The target is the HTH-type transcriptional regulator Rgg C-terminal domain-containing protein from Lactobacillus.

Target sequence: MYWERDLSSIDELLDKLKQFGQHRLLNLLTKLLIVNVKDGLDCPMAQQCRQELCQRLLAVDKWTDNNNLLILFAYGVFILDSKHLDYFAKQLFERYQRIDGMPIKKVEILAIIAVNYLANDLHKGRGSHSGEAVDFLYSLPAHPHFLLYKLLAKYYKAVALENVEQQKKISRMLAEFGYRDLIVAFSTAP

Starting minibinder: MSESEKVESELIEKLFWDLKPYDPFGYGYYLRKIFGNGEKSQKILDKIKEILDILEKVEKELE

Every structure and binding outcome here is a computational prediction, and none is measured in an assay.

## Variant 1

What do E3Y and S4A, at the start of binder helix 1, do to predicted binding?

It stays about the same, so the starting design remains the incumbent. Tyrosine rests against target F20 as glutamate did, while alanine only grazes it.

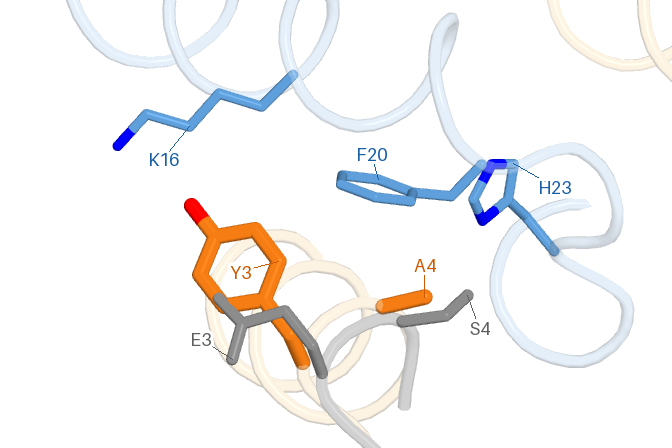
E3Y and S4A near target F20, with old side chains gray, new ones orange and target residues blue. Throughout, dashed lines are the polar contacts of just the one model drawn; some don't hold up in repeat predictions, and the text doesn't count them.

## Variant 2

How does the binder fare with L31I in helix 2 and I44L and K49F in helix 3?

It roughly ties the incumbent in silico, and nothing is kept. Phenylalanine replaces a like-charge pairing with packing against target K38, but position 44 loses target W3 and position 31 its faint contact with target V37. These effects may cancel.

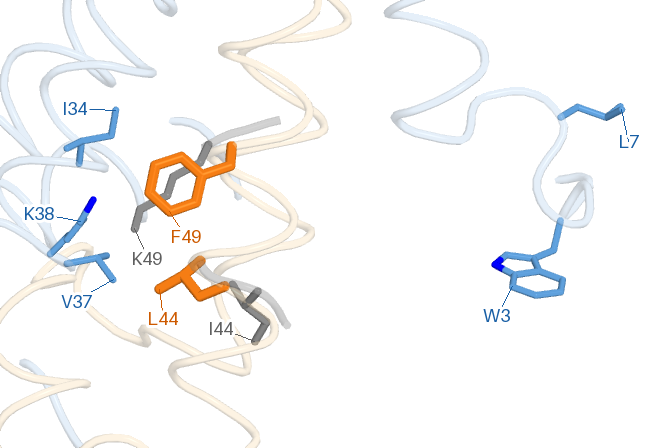
K49F and I44L beside target W3, I34 and K38.

## Variant 3

What follows from I12T, Y29F and K47T, one in each binder helix?

The result is a predicted loss. Binder I12 fills a largely hydrophobic patch of target L25, L26, L29, N68 and I71, whereas the smaller, polar threonine keeps only N68. K47T removes a salt bridge to target D11. Together these losses probably outweigh binder F29's new backbone hydrogen bond to target N36.

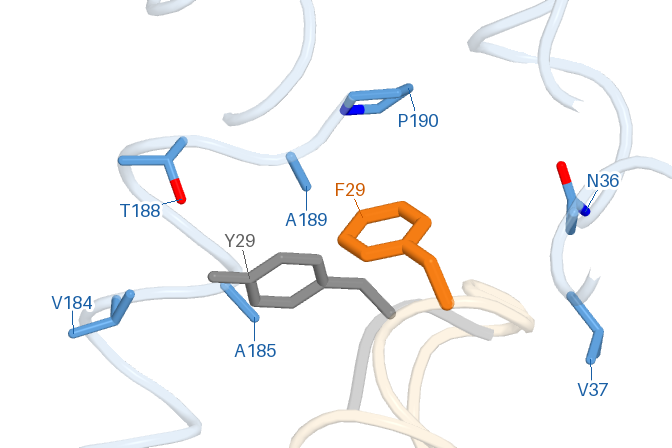
Y29F among target N36, A185 and P190.

## Variant 4

Do D18A in helix 1 and F35Y in helix 2 help or hurt?

They are expected to help, and both join the incumbent. Binder D18 holds a negative charge near target D6; alanine keeps that contact without the charge and adds target W3. Position 35 has no steady target contact either way, so relief of repulsion is the likelier explanation, though neither mutation is tested alone.

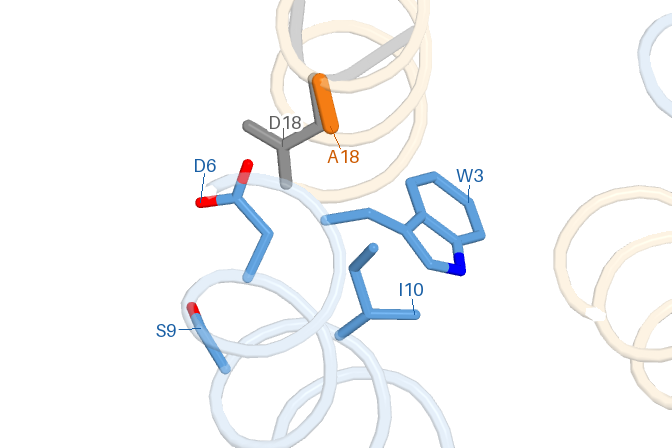
D18A next to target W3 and D6.

## Variant 5

How does pairing Y22A in helix 1 with E59N in helix 3 turn out?

The pair underperforms in silico. Binder Y22 lies against target W3 and hydrogen-bonds to its backbone, and alanine does neither. Binder N59's new contact with target Q22 apparently does not compensate.

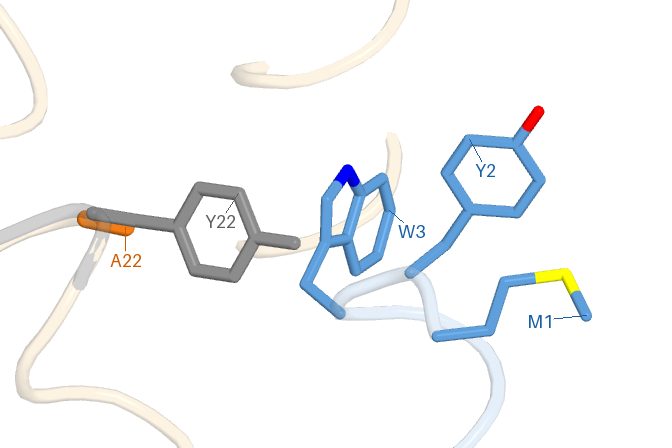
Y22A beside target M1, Y2 and W3.

## Variant 6

What happens with E8L and Y22L in helix 1, plus I51Y in helix 3?

A large predicted loss follows, and the binder shifts on the target. Binder E8 hydrogen-bonds to the backbone of target R24, L25 and L26, at the start of a helix, where exposed amide groups suit a carboxylate. Leucine cannot make those bonds. Position 22 also loses target W3, and position 51 leaves target L14 and T30, so the blame may be shared.

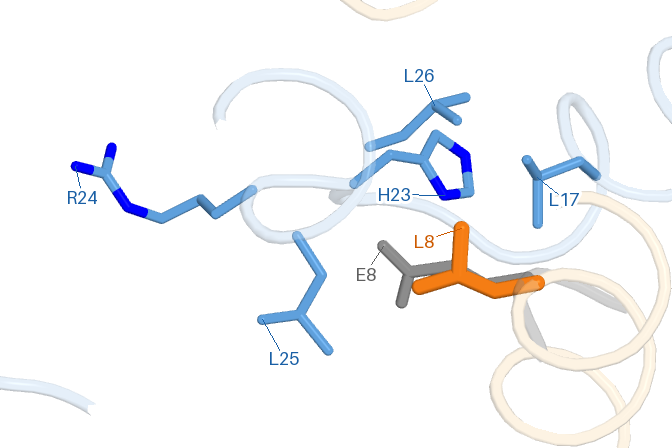
E8L near target R24, L25 and L26.

## Variant 7

Is predicted binding altered by S4L and W17F in helix 1 with I48V in helix 3?

Yes, this is expected to be a weaker binder. The smaller ring at position 17 keeps target K105 and I109 but loses E108, and valine no longer reaches target T30. Leucine adds target Q22, perhaps too little to offset the reduced packing.

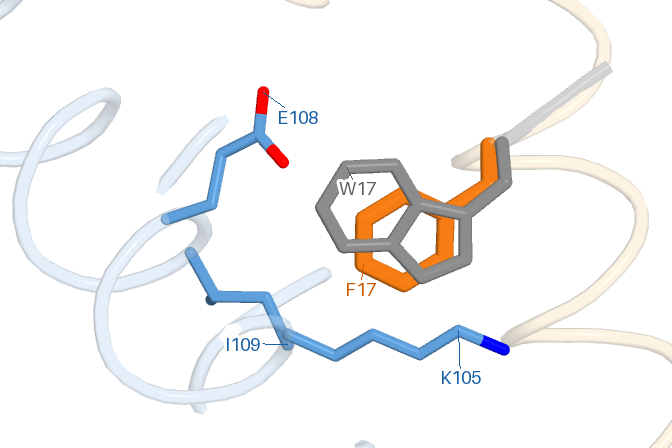
W17F with target K105, E108 and I109.

## Variant 8

What comes of F16W, L19F and Y22W in helix 1, along with L62I in helix 3?

They are expected to hurt. The larger side chains at positions 16, 19 and 22 reach target A74, L7 and Y179, respectively, while position 62 keeps its partners. However, position 22 loses its hydrogen bond to target W3, and binder W17 loses target E108. The added bulk may disturb the neighboring fit.

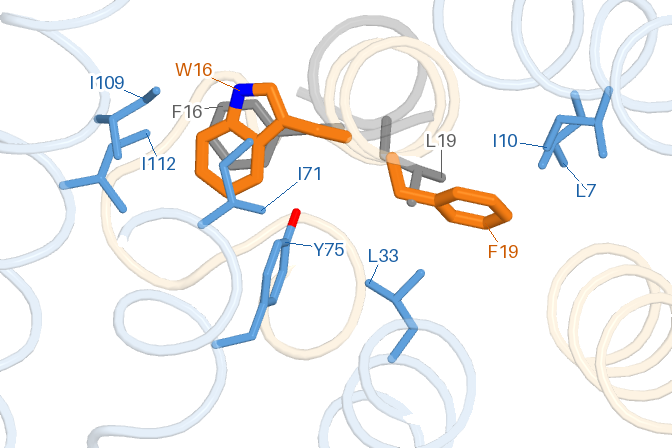
F16W and L19F among target L33, I71, Y75 and I112.

## Variant 9

How do W17I in helix 1 and Y27W in the following loop compare with the incumbent?

They bring a predicted loss. Binder W27 gains target V115 and L182 and a hydrogen bond to N116, but isoleucine gives up the contacts with target K105, E108 and I109. As in variant 7, this suggests that a broad ring suits position 17.

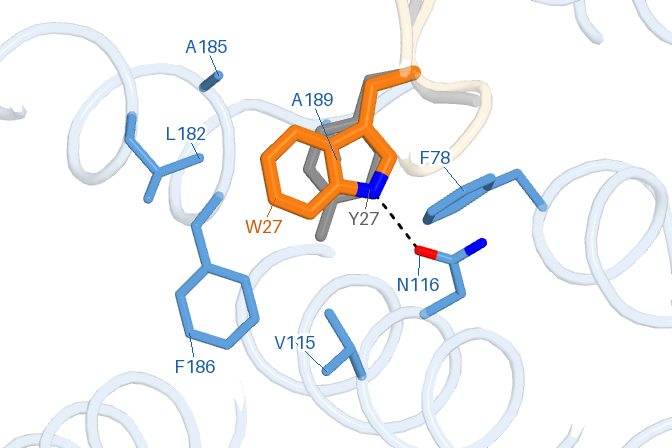
Y27W among target F78, V115, N116 and L182.

## Variant 10

What is the effect of L15P in helix 1 with K40M, I44V and K47M in helix 3?

The variant underperforms badly in silico. It cannot be placed reliably on the target, so its contacts are unknown. Proline lacks a backbone amide hydrogen and may break helix 1, while methionine cannot reproduce binder K47's salt bridge to target D11.

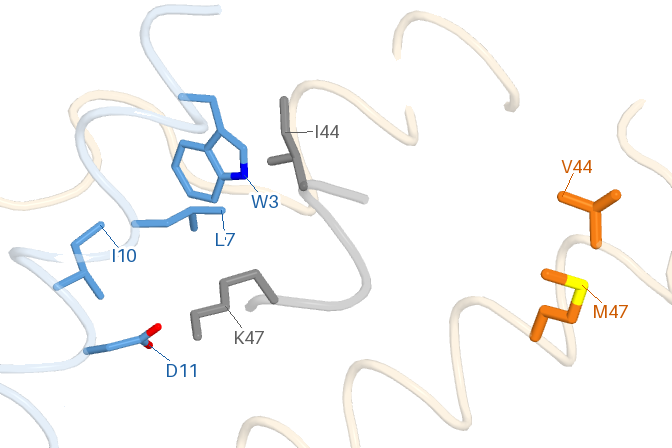
K47M and I44V laid onto the earlier design's pose, near target W3, L7 and D11.

## Variant 11

Where do L19I and K20E in helix 1, with K40I in helix 3, leave the design?

They give a predicted gain and are carried forward. The contacts do not readily explain it: K20E trades a salt bridge with target E108 for a like-charge pairing, position 19 keeps target L33 but loses W3, and position 40 has no steady partner. New packing elsewhere, such as binder W17 against target I112, may contribute.

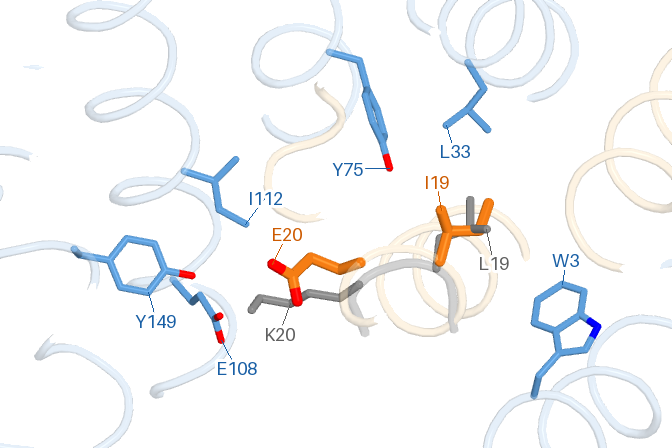
L19I and K20E near target L33, E108 and I112.

## Variant 12

How does L11V in helix 1 fare alongside I40K and L62K in helix 3?

The combination is expected to hurt. Valine exchanges target I10 and L14 for L17. Binder K40 reaches target W3, but K62 only brushes target G21 and Q22, which leucine packed against. No single cause is isolated.

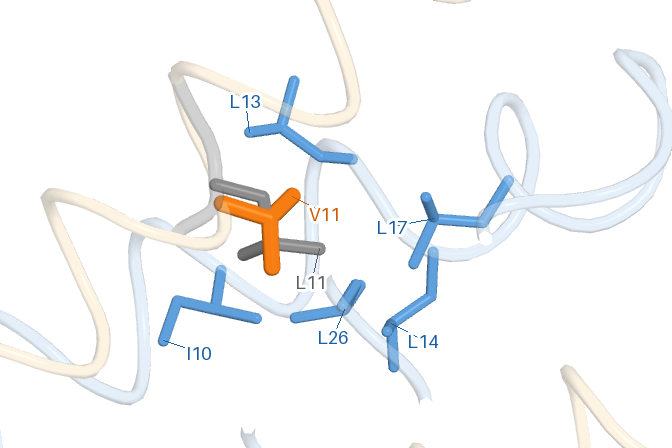
L11V among target I10, L13, L14, L17 and L26.

## Variant 13

What if L11V comes instead with S4A in helix 1, Y27N in the loop and L55V in helix 3?

This variant outperforms in silico and becomes the incumbent. Asparagine keeps target F78 and reaches P190, giving up tyrosine's packing against A119, A185 and F186. Positions 4 and 55 keep their partners, and the source of the gain is unclear. Binder V11 makes the same contacts as in variant 12, hinting that the lysines were the trouble there.

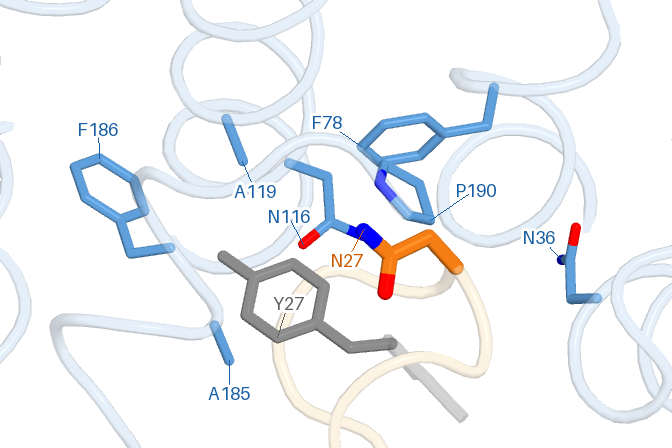
Y27N beside target F78, A185, F186 and P190.

## Variant 14

What results from E8V and E10V in helix 1, F25I in the loop and V55Q in helix 3?

A much weaker binder is expected. Position 8 again loses its hydrogen bonds to the target backbone, and binder I25 misses target V115 and L152, which the phenyl ring reached. Either could matter. Position 10 keeps target L13, while glutamine adds a hydrogen bond to the backbone of target H23.

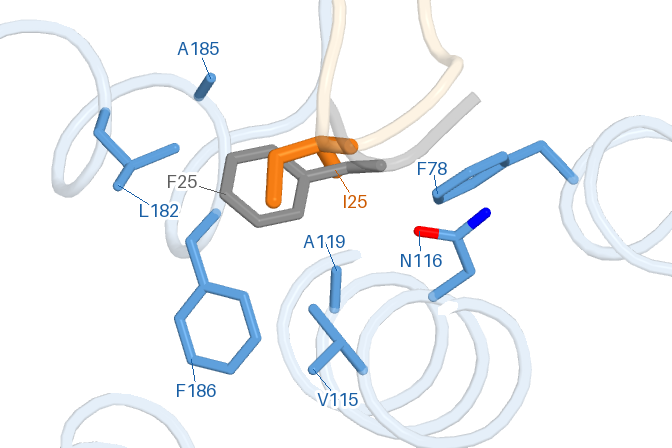
F25I among target V115, N116, L182 and F186.

## Variant 15

Do P21K in helix 1 and K49E in helix 3 change the prediction?

Yes, the variant is expected to be a stronger binder, and both mutations are kept. Lysine forms a salt bridge with target D6, where proline had no steady contact. Glutamate turns a like-charge pairing with target K38 into another salt bridge. Better charge matching plausibly explains the gain, though each mutation's share is unknown.

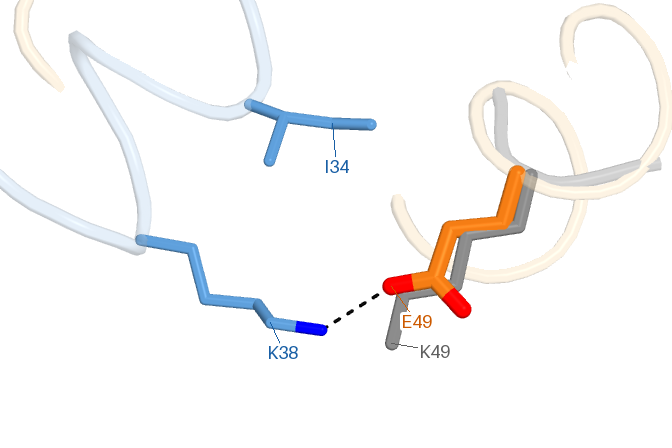
K49E beside target I34 and K38.

## Variant 16

How does the design respond to E10F in helix 1, G28L in the loop and Y29R in helix 2?

It suffers a large predicted loss. Arginine loses tyrosine's packing against target V184, A185 and T188, phenylalanine only skims target L13, and leucine finds no steady partner. Replacing glycine may also distort the loop, since it permits backbone angles that other residues resist.

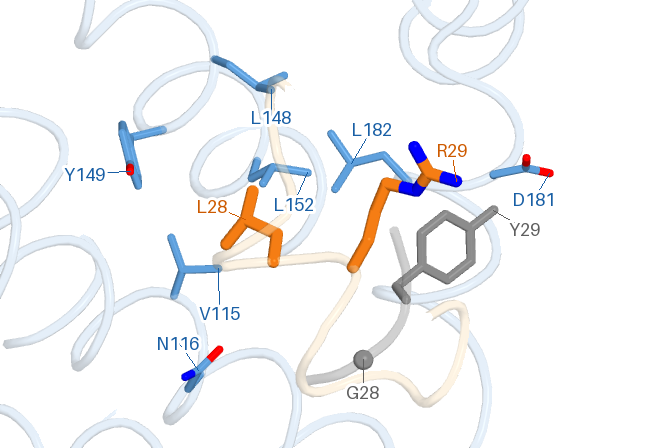
Y29R and G28L, with the old binder laid onto the new pose, near target N116, Y149 and L182.

## Variant 17

What do E8W in helix 1 and I34Y in helix 2 bring?

Together they underperform in silico. Tryptophan spreads across target L17, G21, Q22, H23 and L26 and hydrogen-bonds to the G21 backbone, but forfeits glutamate's bonds to the start of the target helix. Binder position 34 keeps target D181, which points toward position 8 as the cause.

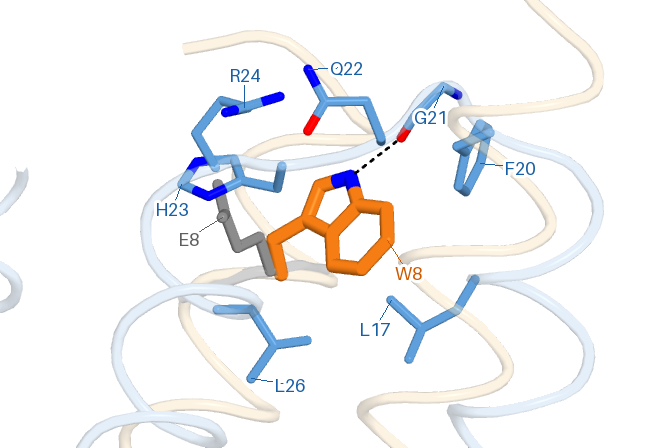
E8W near target G21, H23, R24 and L26.

## The final design

The best design is variant 15, which far outperforms the start in silico. It carries S4A, L11V, D18A, L19I, K20E, P21K, Y27N, F35Y, K40I, K49E and L55V.

Final sequence: MSEAEKVESEVIEKLFWAIEKYDPFGNGYYLRKIYGNGEISQKILDKIEEILDIVEKVEKELE

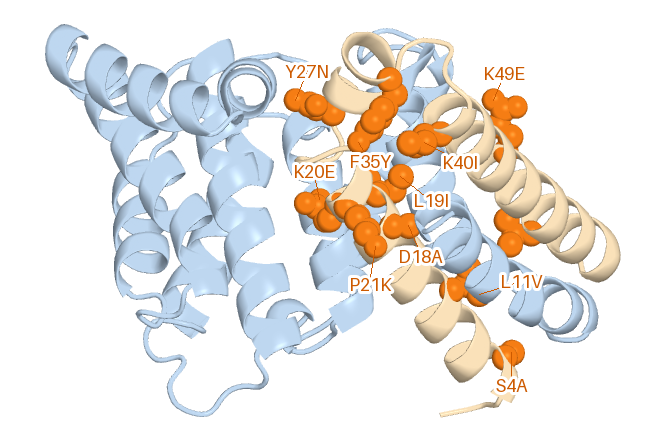
The final complex, with the target pale blue, the binder pale orange and side chains that differ from the start as orange spheres.

## What this target wants

In binder helix 1, the predictions favor glutamate at position 8, bonded to the backbone of target R24, L25 and L26; every variant replacing it underperforms. They also favor hydrophobic I12, L15 and F16 along the target surface containing L29 and I71, a broad ring at position 17 against target K105 and I109, and tyrosine at position 22 against target W3. Further along, aromatic binder F25 and Y29 appear to suit the patch around target A185, while aliphatic I48, I51 and L62 supply packing from helix 3.

The favored charges are mostly complementary: binder A18 instead of an acid, K21 facing target D6, K47 facing target D11 and E49 facing target K38. K20E is an unexplained exception.

The predictions disfavor variants that put proline at position 15, make position 12 small and polar, replace G28 with leucine or remove the rings at positions 17, 22, 25 and 29. Because mutations always arrive in groups, each of these preferences remains an inference.